Biochemist: The target is a peptidase inhibitor family I36 protein from Actinomycetes.

Target sequence: MRTIRTAARLLAAGALAAAGTLALAAPAQAAPCGWQGDGTQDYNHCGTTNVMLTVEHVFGDDDHFCARPGMNNINAGNSPYNTWRTVYAYYDNGPTNCFYGWYR

Starting minibinder: SKELAEKLLNELKAAAENALKKASTESQERRIIRVLESKEFRVLIKSLKAGKAPEDAPELAQQFKDALEAILAQ

Structural biologist: However plausible they seem, the structures and binding effects here are all computed, not measured.

Biochemist: What does K49Q do in the binder's helix 3?

Structural biologist: Lys49 hydrogen-bonds to the backbone of target Gly60. With glutamine, the modelled interaction gets much stronger. Gln49 keeps that bond and also rests against Gly60, so the shorter, neutral side chain probably fits this loop more closely. Binder Glu37 loses its hydrogen bond to target Gly39, and binder Lys46 its salt bridge to target Glu56, yet this design becomes the parent sequence.

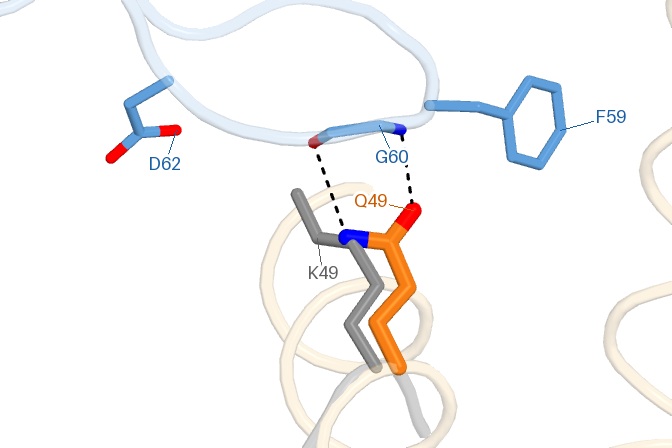
K49Q near target Phe59, Gly60 and Asp62, with the old side chain gray, the new one orange and target residues blue. Each close-up shows one of several predicted models, with close polar atoms joined by dashes; the discussion ignores those that don't recur across predictions.

Biochemist: And R30L, in helix 2?

Structural biologist: Arg30 has no lasting contact with the target. The mutation is predicted to be neutral. Leucine only grazes target Asp38 and Gly39, probably too lightly to matter, and Arg30 stays.

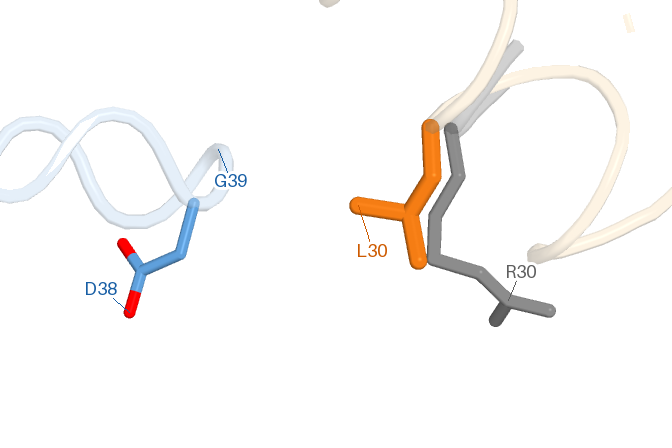
R30L beside target Asp38 and Gly39.

Biochemist: What about I33R, a turn further along?

Structural biologist: Ile33 lies against target Arg85. Computed binding goes down sharply. Arg33 still touches that residue, but brings positive charges together, and they likely repel.

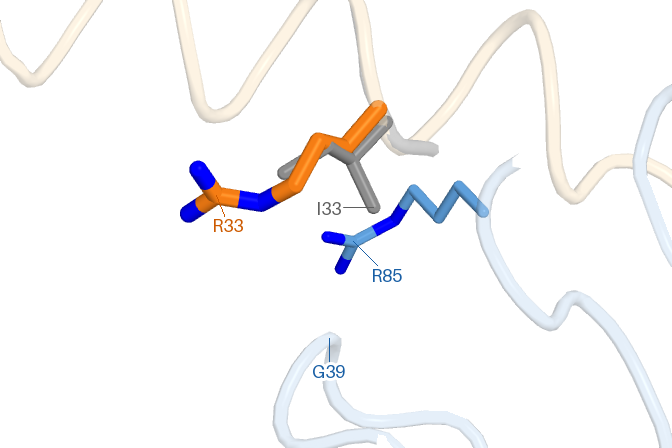
I33R with target Gly39 and Arg85.

Biochemist: How does F41Y/Q49Y fare?

Structural biologist: In helix 3, Phe41 contacts target Phe59, while Gln49 bonds to target Gly60. The pair is predicted to be strongly deleterious. No reliable bound arrangement emerges, so contacts cannot explain the result, and neither tyrosine can be singled out.

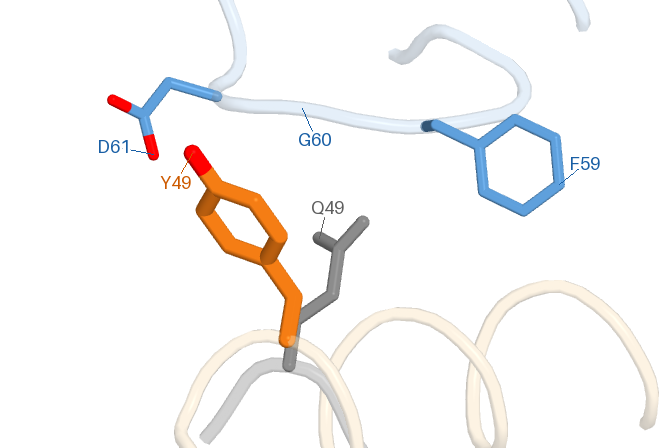
Q49Y near target Phe59, Gly60 and Asp61.

Biochemist: What happens with L12W, in helix 1?

Structural biologist: Leu12 is among the side chains surrounding target Phe59. The modelled interaction gets much weaker. Trp12 touches the ring, but binder Phe41 no longer does, suggesting that the bulky indole crowds the pocket.

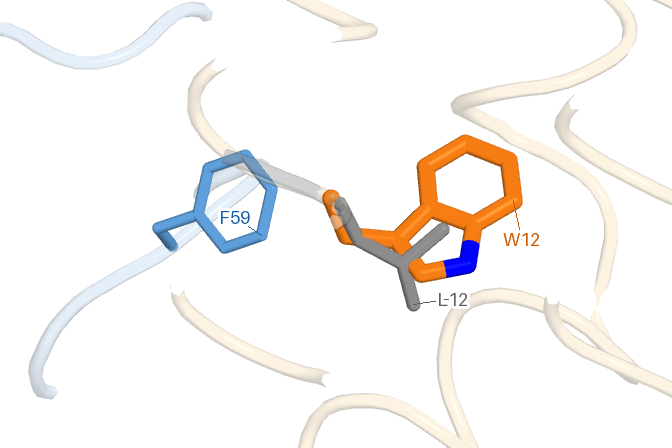
L12W beside target Phe59.

Biochemist: And Q49I?

Structural biologist: Gln49 both touches target Gly60 and bonds to its backbone. With isoleucine, computed binding goes down. The packing remains, but a hydrocarbon side chain cannot supply the hydrogen bond, which probably accounts for the loss.

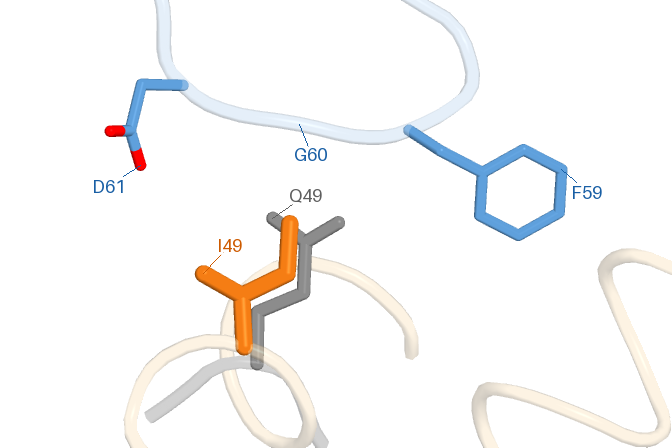
Q49I with target Phe59, Gly60 and Asp61.

Biochemist: What does L12D do?

Structural biologist: It replaces the leucine against target Phe59, and is predicted to be highly deleterious. Asp12 still meets the ring, but the binder shifts on the target. Burying a carboxylate in this nonpolar patch is likely costly.

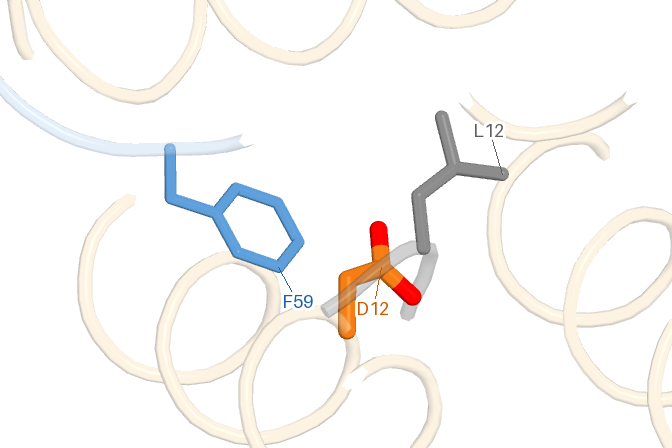
L12D next to target Phe59.

Biochemist: How about K13V/R42W?

Structural biologist: Lys13, in helix 1, touches target Phe59. Arg42, in helix 3, forms a salt bridge with target Glu56 and lies against the target's strand residues Val87 and Tyr88. Computed binding drops steeply, and the binder cannot be placed with confidence. Tryptophan cannot make that salt bridge, a possible cause, but either mutation could be responsible.

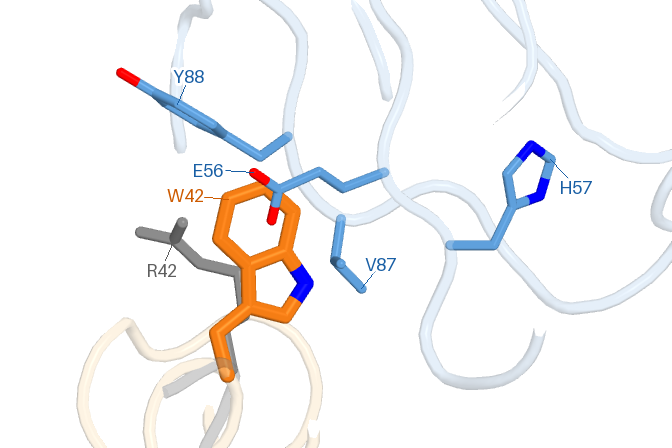
R42W, overlaid on the parent's pose, with target Glu56, His57, Val87 and Tyr88.

Biochemist: And I33D/E37L, both in helix 2?

Structural biologist: Ile33 rests on target Arg85, and Glu37 on target Val87. This design's modelled interaction is far weaker. Asp33 trades packing for a salt bridge with Arg85, while Leu37 still touches Val87. Lost packing at 33 or lost polarity at 37 could each contribute.

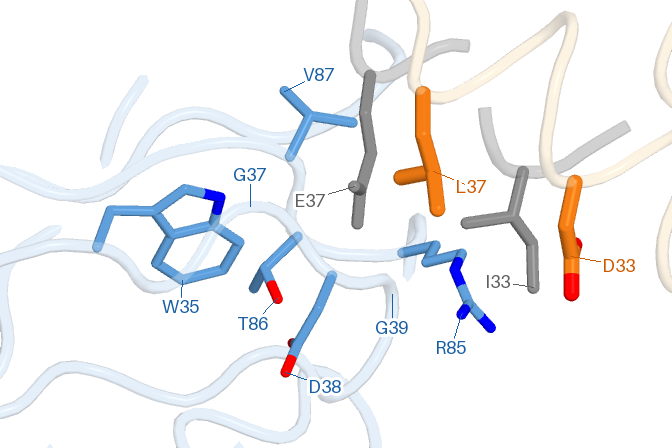
I33D/E37L among target Trp35, Gly37, Asp38, Gly39, Arg85, Thr86 and Val87.

Biochemist: What about I33E alone?

Structural biologist: Again the isoleucine against target Arg85 is replaced, and computed binding goes down. Glu33 both touches the arginine and pairs with its charge, so the contacts alone don't explain this. Perhaps the salt bridge fails to repay the cost of stripping water from glutamate, whereas isoleucine suits the arginine's hydrocarbon stem.

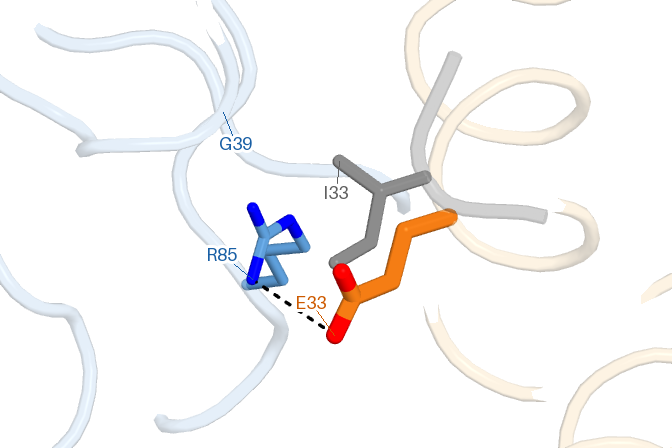
I33E near target Gly39 and Arg85.

Biochemist: How does V35I/I45V fare?

Structural biologist: Val35, in helix 2, makes no persistent target contact, and Ile45, in helix 3, touches target Phe59. The modelled interaction gets stronger, and both mutations join the parent sequence. Ile35 stays off the interface and Val45 keeps the ring contact, while binder Glu17 leaves target Trp84. Valine may give the ring more room, or isoleucine may steady the binder's helices, but their effects cannot be separated.

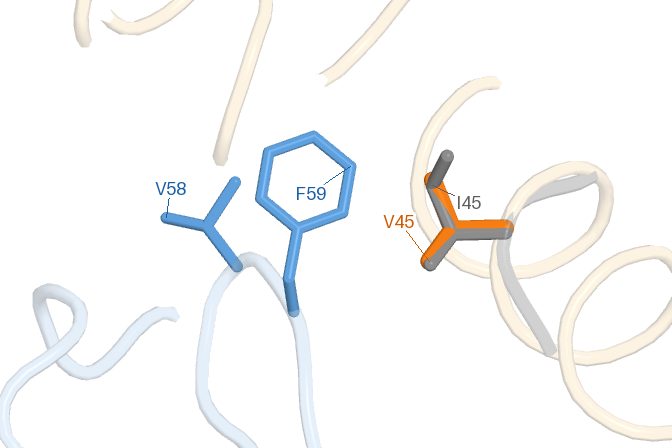
I45V beside target Val58 and Phe59.

Biochemist: What does Q49K do in this background?

Structural biologist: Gln49 now lies against target Phe59 as well as Gly60, with its backbone bond intact. Restoring lysine is predicted to be deleterious. The bond survives but the packing goes, although binder Glu17 regains target Trp84. This loop seems to favor bonding and close fit together.

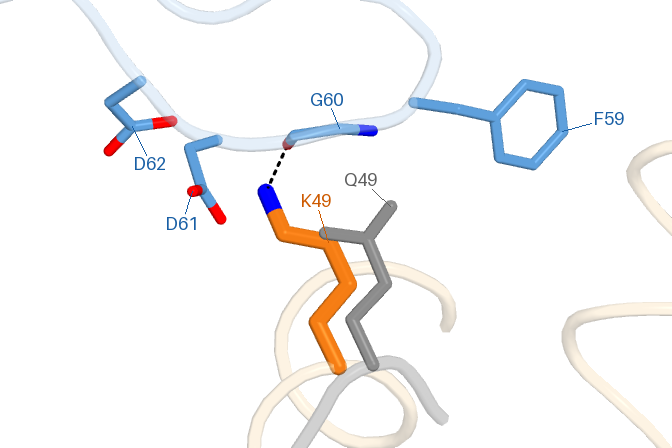
Q49K with target Phe59, Gly60, Asp61 and Asp62.

Biochemist: And E37V?

Structural biologist: Glu37 sits against target Val87. Computed binding falls a long way. Val37 keeps that contact, so the cause isn't evident, though valine may lack the reach and polarity needed near the target's Gly39 loop.

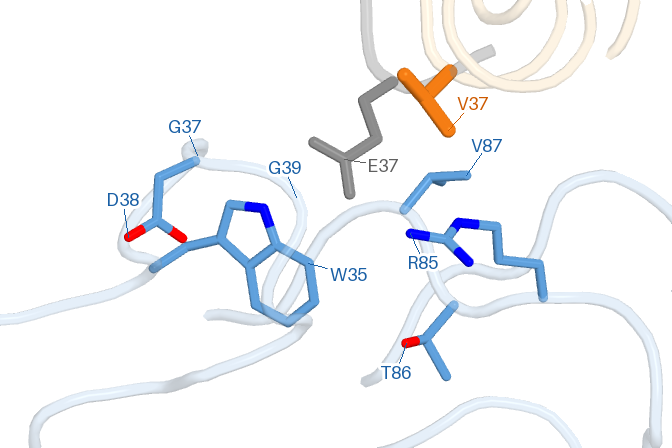
E37V near target Gly39, Arg85 and Val87 and their neighbors.

Biochemist: What about a larger residue, with E37W?

Structural biologist: The same glutamate on target Val87 is replaced, and the modelled interaction becomes much weaker. There is no dependable pose to inspect, so crowding by the indole is only a guess.

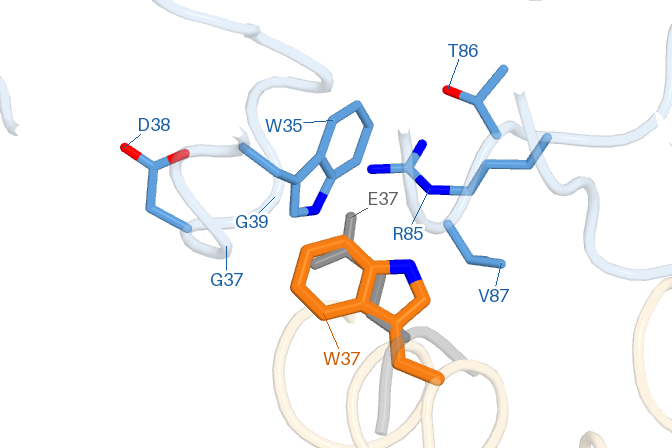
E37W with target residues including Trp35, Gly39 and Val87.

Biochemist: And E37A/Q49M?

Structural biologist: Glu37 contacts target Val87, while Gln49 engages target Phe59 and Gly60. Together the mutations are predicted to be strongly deleterious. Ala37 still touches Val87, and Met49 touches Gly60 but loses both the hydrogen bond and Phe59. Each removes a polar group that may matter, so neither takes sole blame.

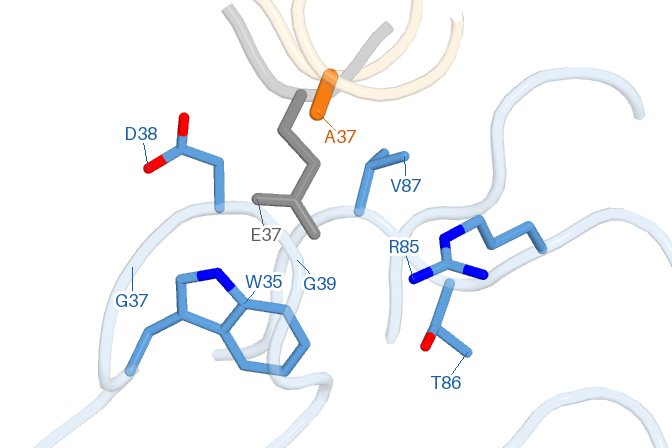
E37A amid target residues including Asp38, Gly39 and Val87.

Biochemist: What happens with L12Y?

Structural biologist: Leu12 borders target Phe59, and with tyrosine there, computed binding goes down. The ring contact persists, leaving no obvious cause. Taken with tryptophan and aspartate, it suggests that the site prefers a medium-sized aliphatic residue.

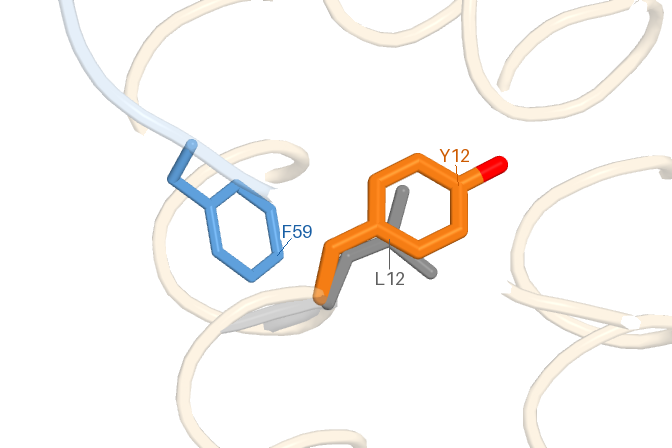
L12Y beside target Phe59.

Biochemist: How about K46H, in helix 3?

Structural biologist: Lys46 lies along target Glu56 and forms a salt bridge with target Asp62. The modelled interaction weakens greatly. His46 touches Glu56 and hydrogen-bonds to it, but the salt bridge is gone. Shorter and mostly uncharged, histidine probably matches this acidic patch poorly.

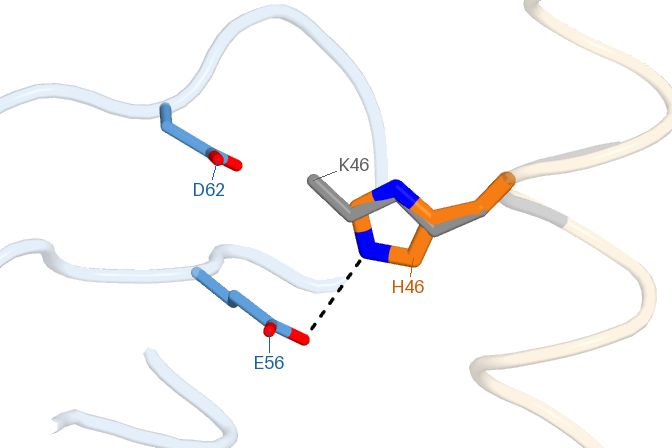
K46H with target Glu56 and Asp62.

Biochemist: And A16V, in helix 1?

Structural biologist: Ala16 touches target Phe59. The mutation is predicted to be beneficial and is carried forward. Val16 keeps that contact, binder Glu17 returns to target Trp84, and binder Phe41 comes away from Phe59. The added methyl groups may fill space beside the ring. Phe41 also lost this contact with L12W, so that loss alone probably doesn't decide an outcome.

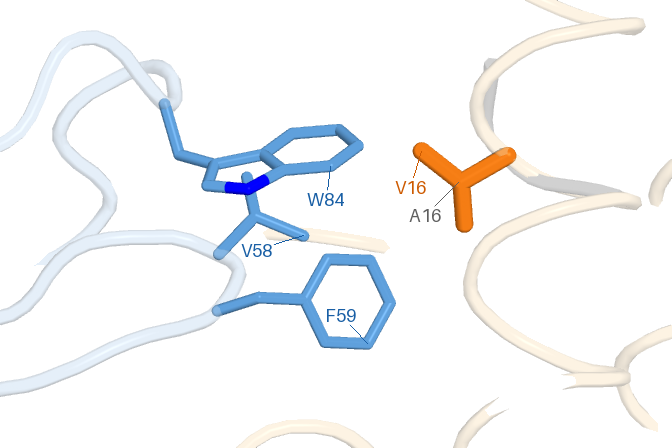
A16V near target Val58, Phe59 and Trp84.

Biochemist: Which design comes out best overall?

Structural biologist: The one carrying A16V/V35I/I45V/K49Q. Its computed binding is far stronger than the starting design's, and its interface is predicted with confidence.

Final sequence: SKELAEKLLNELKAAVENALKKASTESQERRIIRILESKEFRVLVKSLQAGKAPEDAPELAQQFKDALEAILAQ

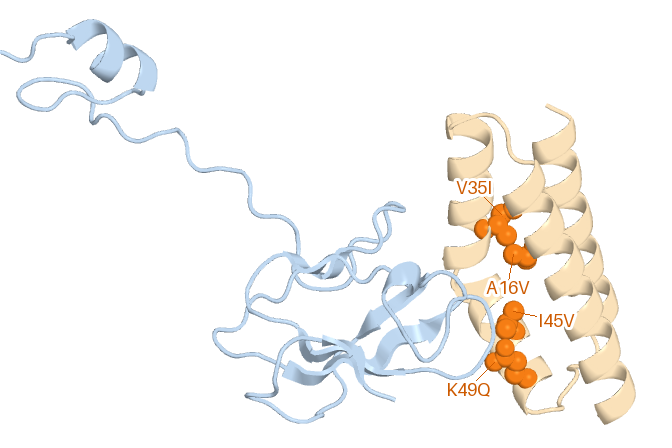
The whole final complex, with the target pale blue, the binder pale orange and side chains that differ from the start as orange spheres.

Biochemist: So what does this target want from a binder?

Structural biologist: The predictions favor a fitted nonpolar pocket around target Phe59, built from binder Leu9, Leu12, Val16, Val45 and presumably the hydrocarbon part of Lys13. Valine is preferred to alanine at 16, while aromatic or acidic replacements at 12 are best avoided. At the pocket's edge, binder Gln49 combines packing with a hydrogen bond to target Gly60, which neither lysine nor isoleucine manages.

They also favor long, positive side chains facing the target's acids: binder Lys46 with target Asp62 and, on less direct evidence, binder Arg42 with target Glu56. Against target Arg85, binder Ile33 is preferred to either charge, even when a salt bridge forms. Binder position 37 favors glutamate over the nonpolar replacements tried, and in the final model it touches target Val87 and bonds to the backbone of target Gly39. Binder Glu17 and Leu36 complete the modelled interface at target Trp84 and Val58, though their preferences remain untested.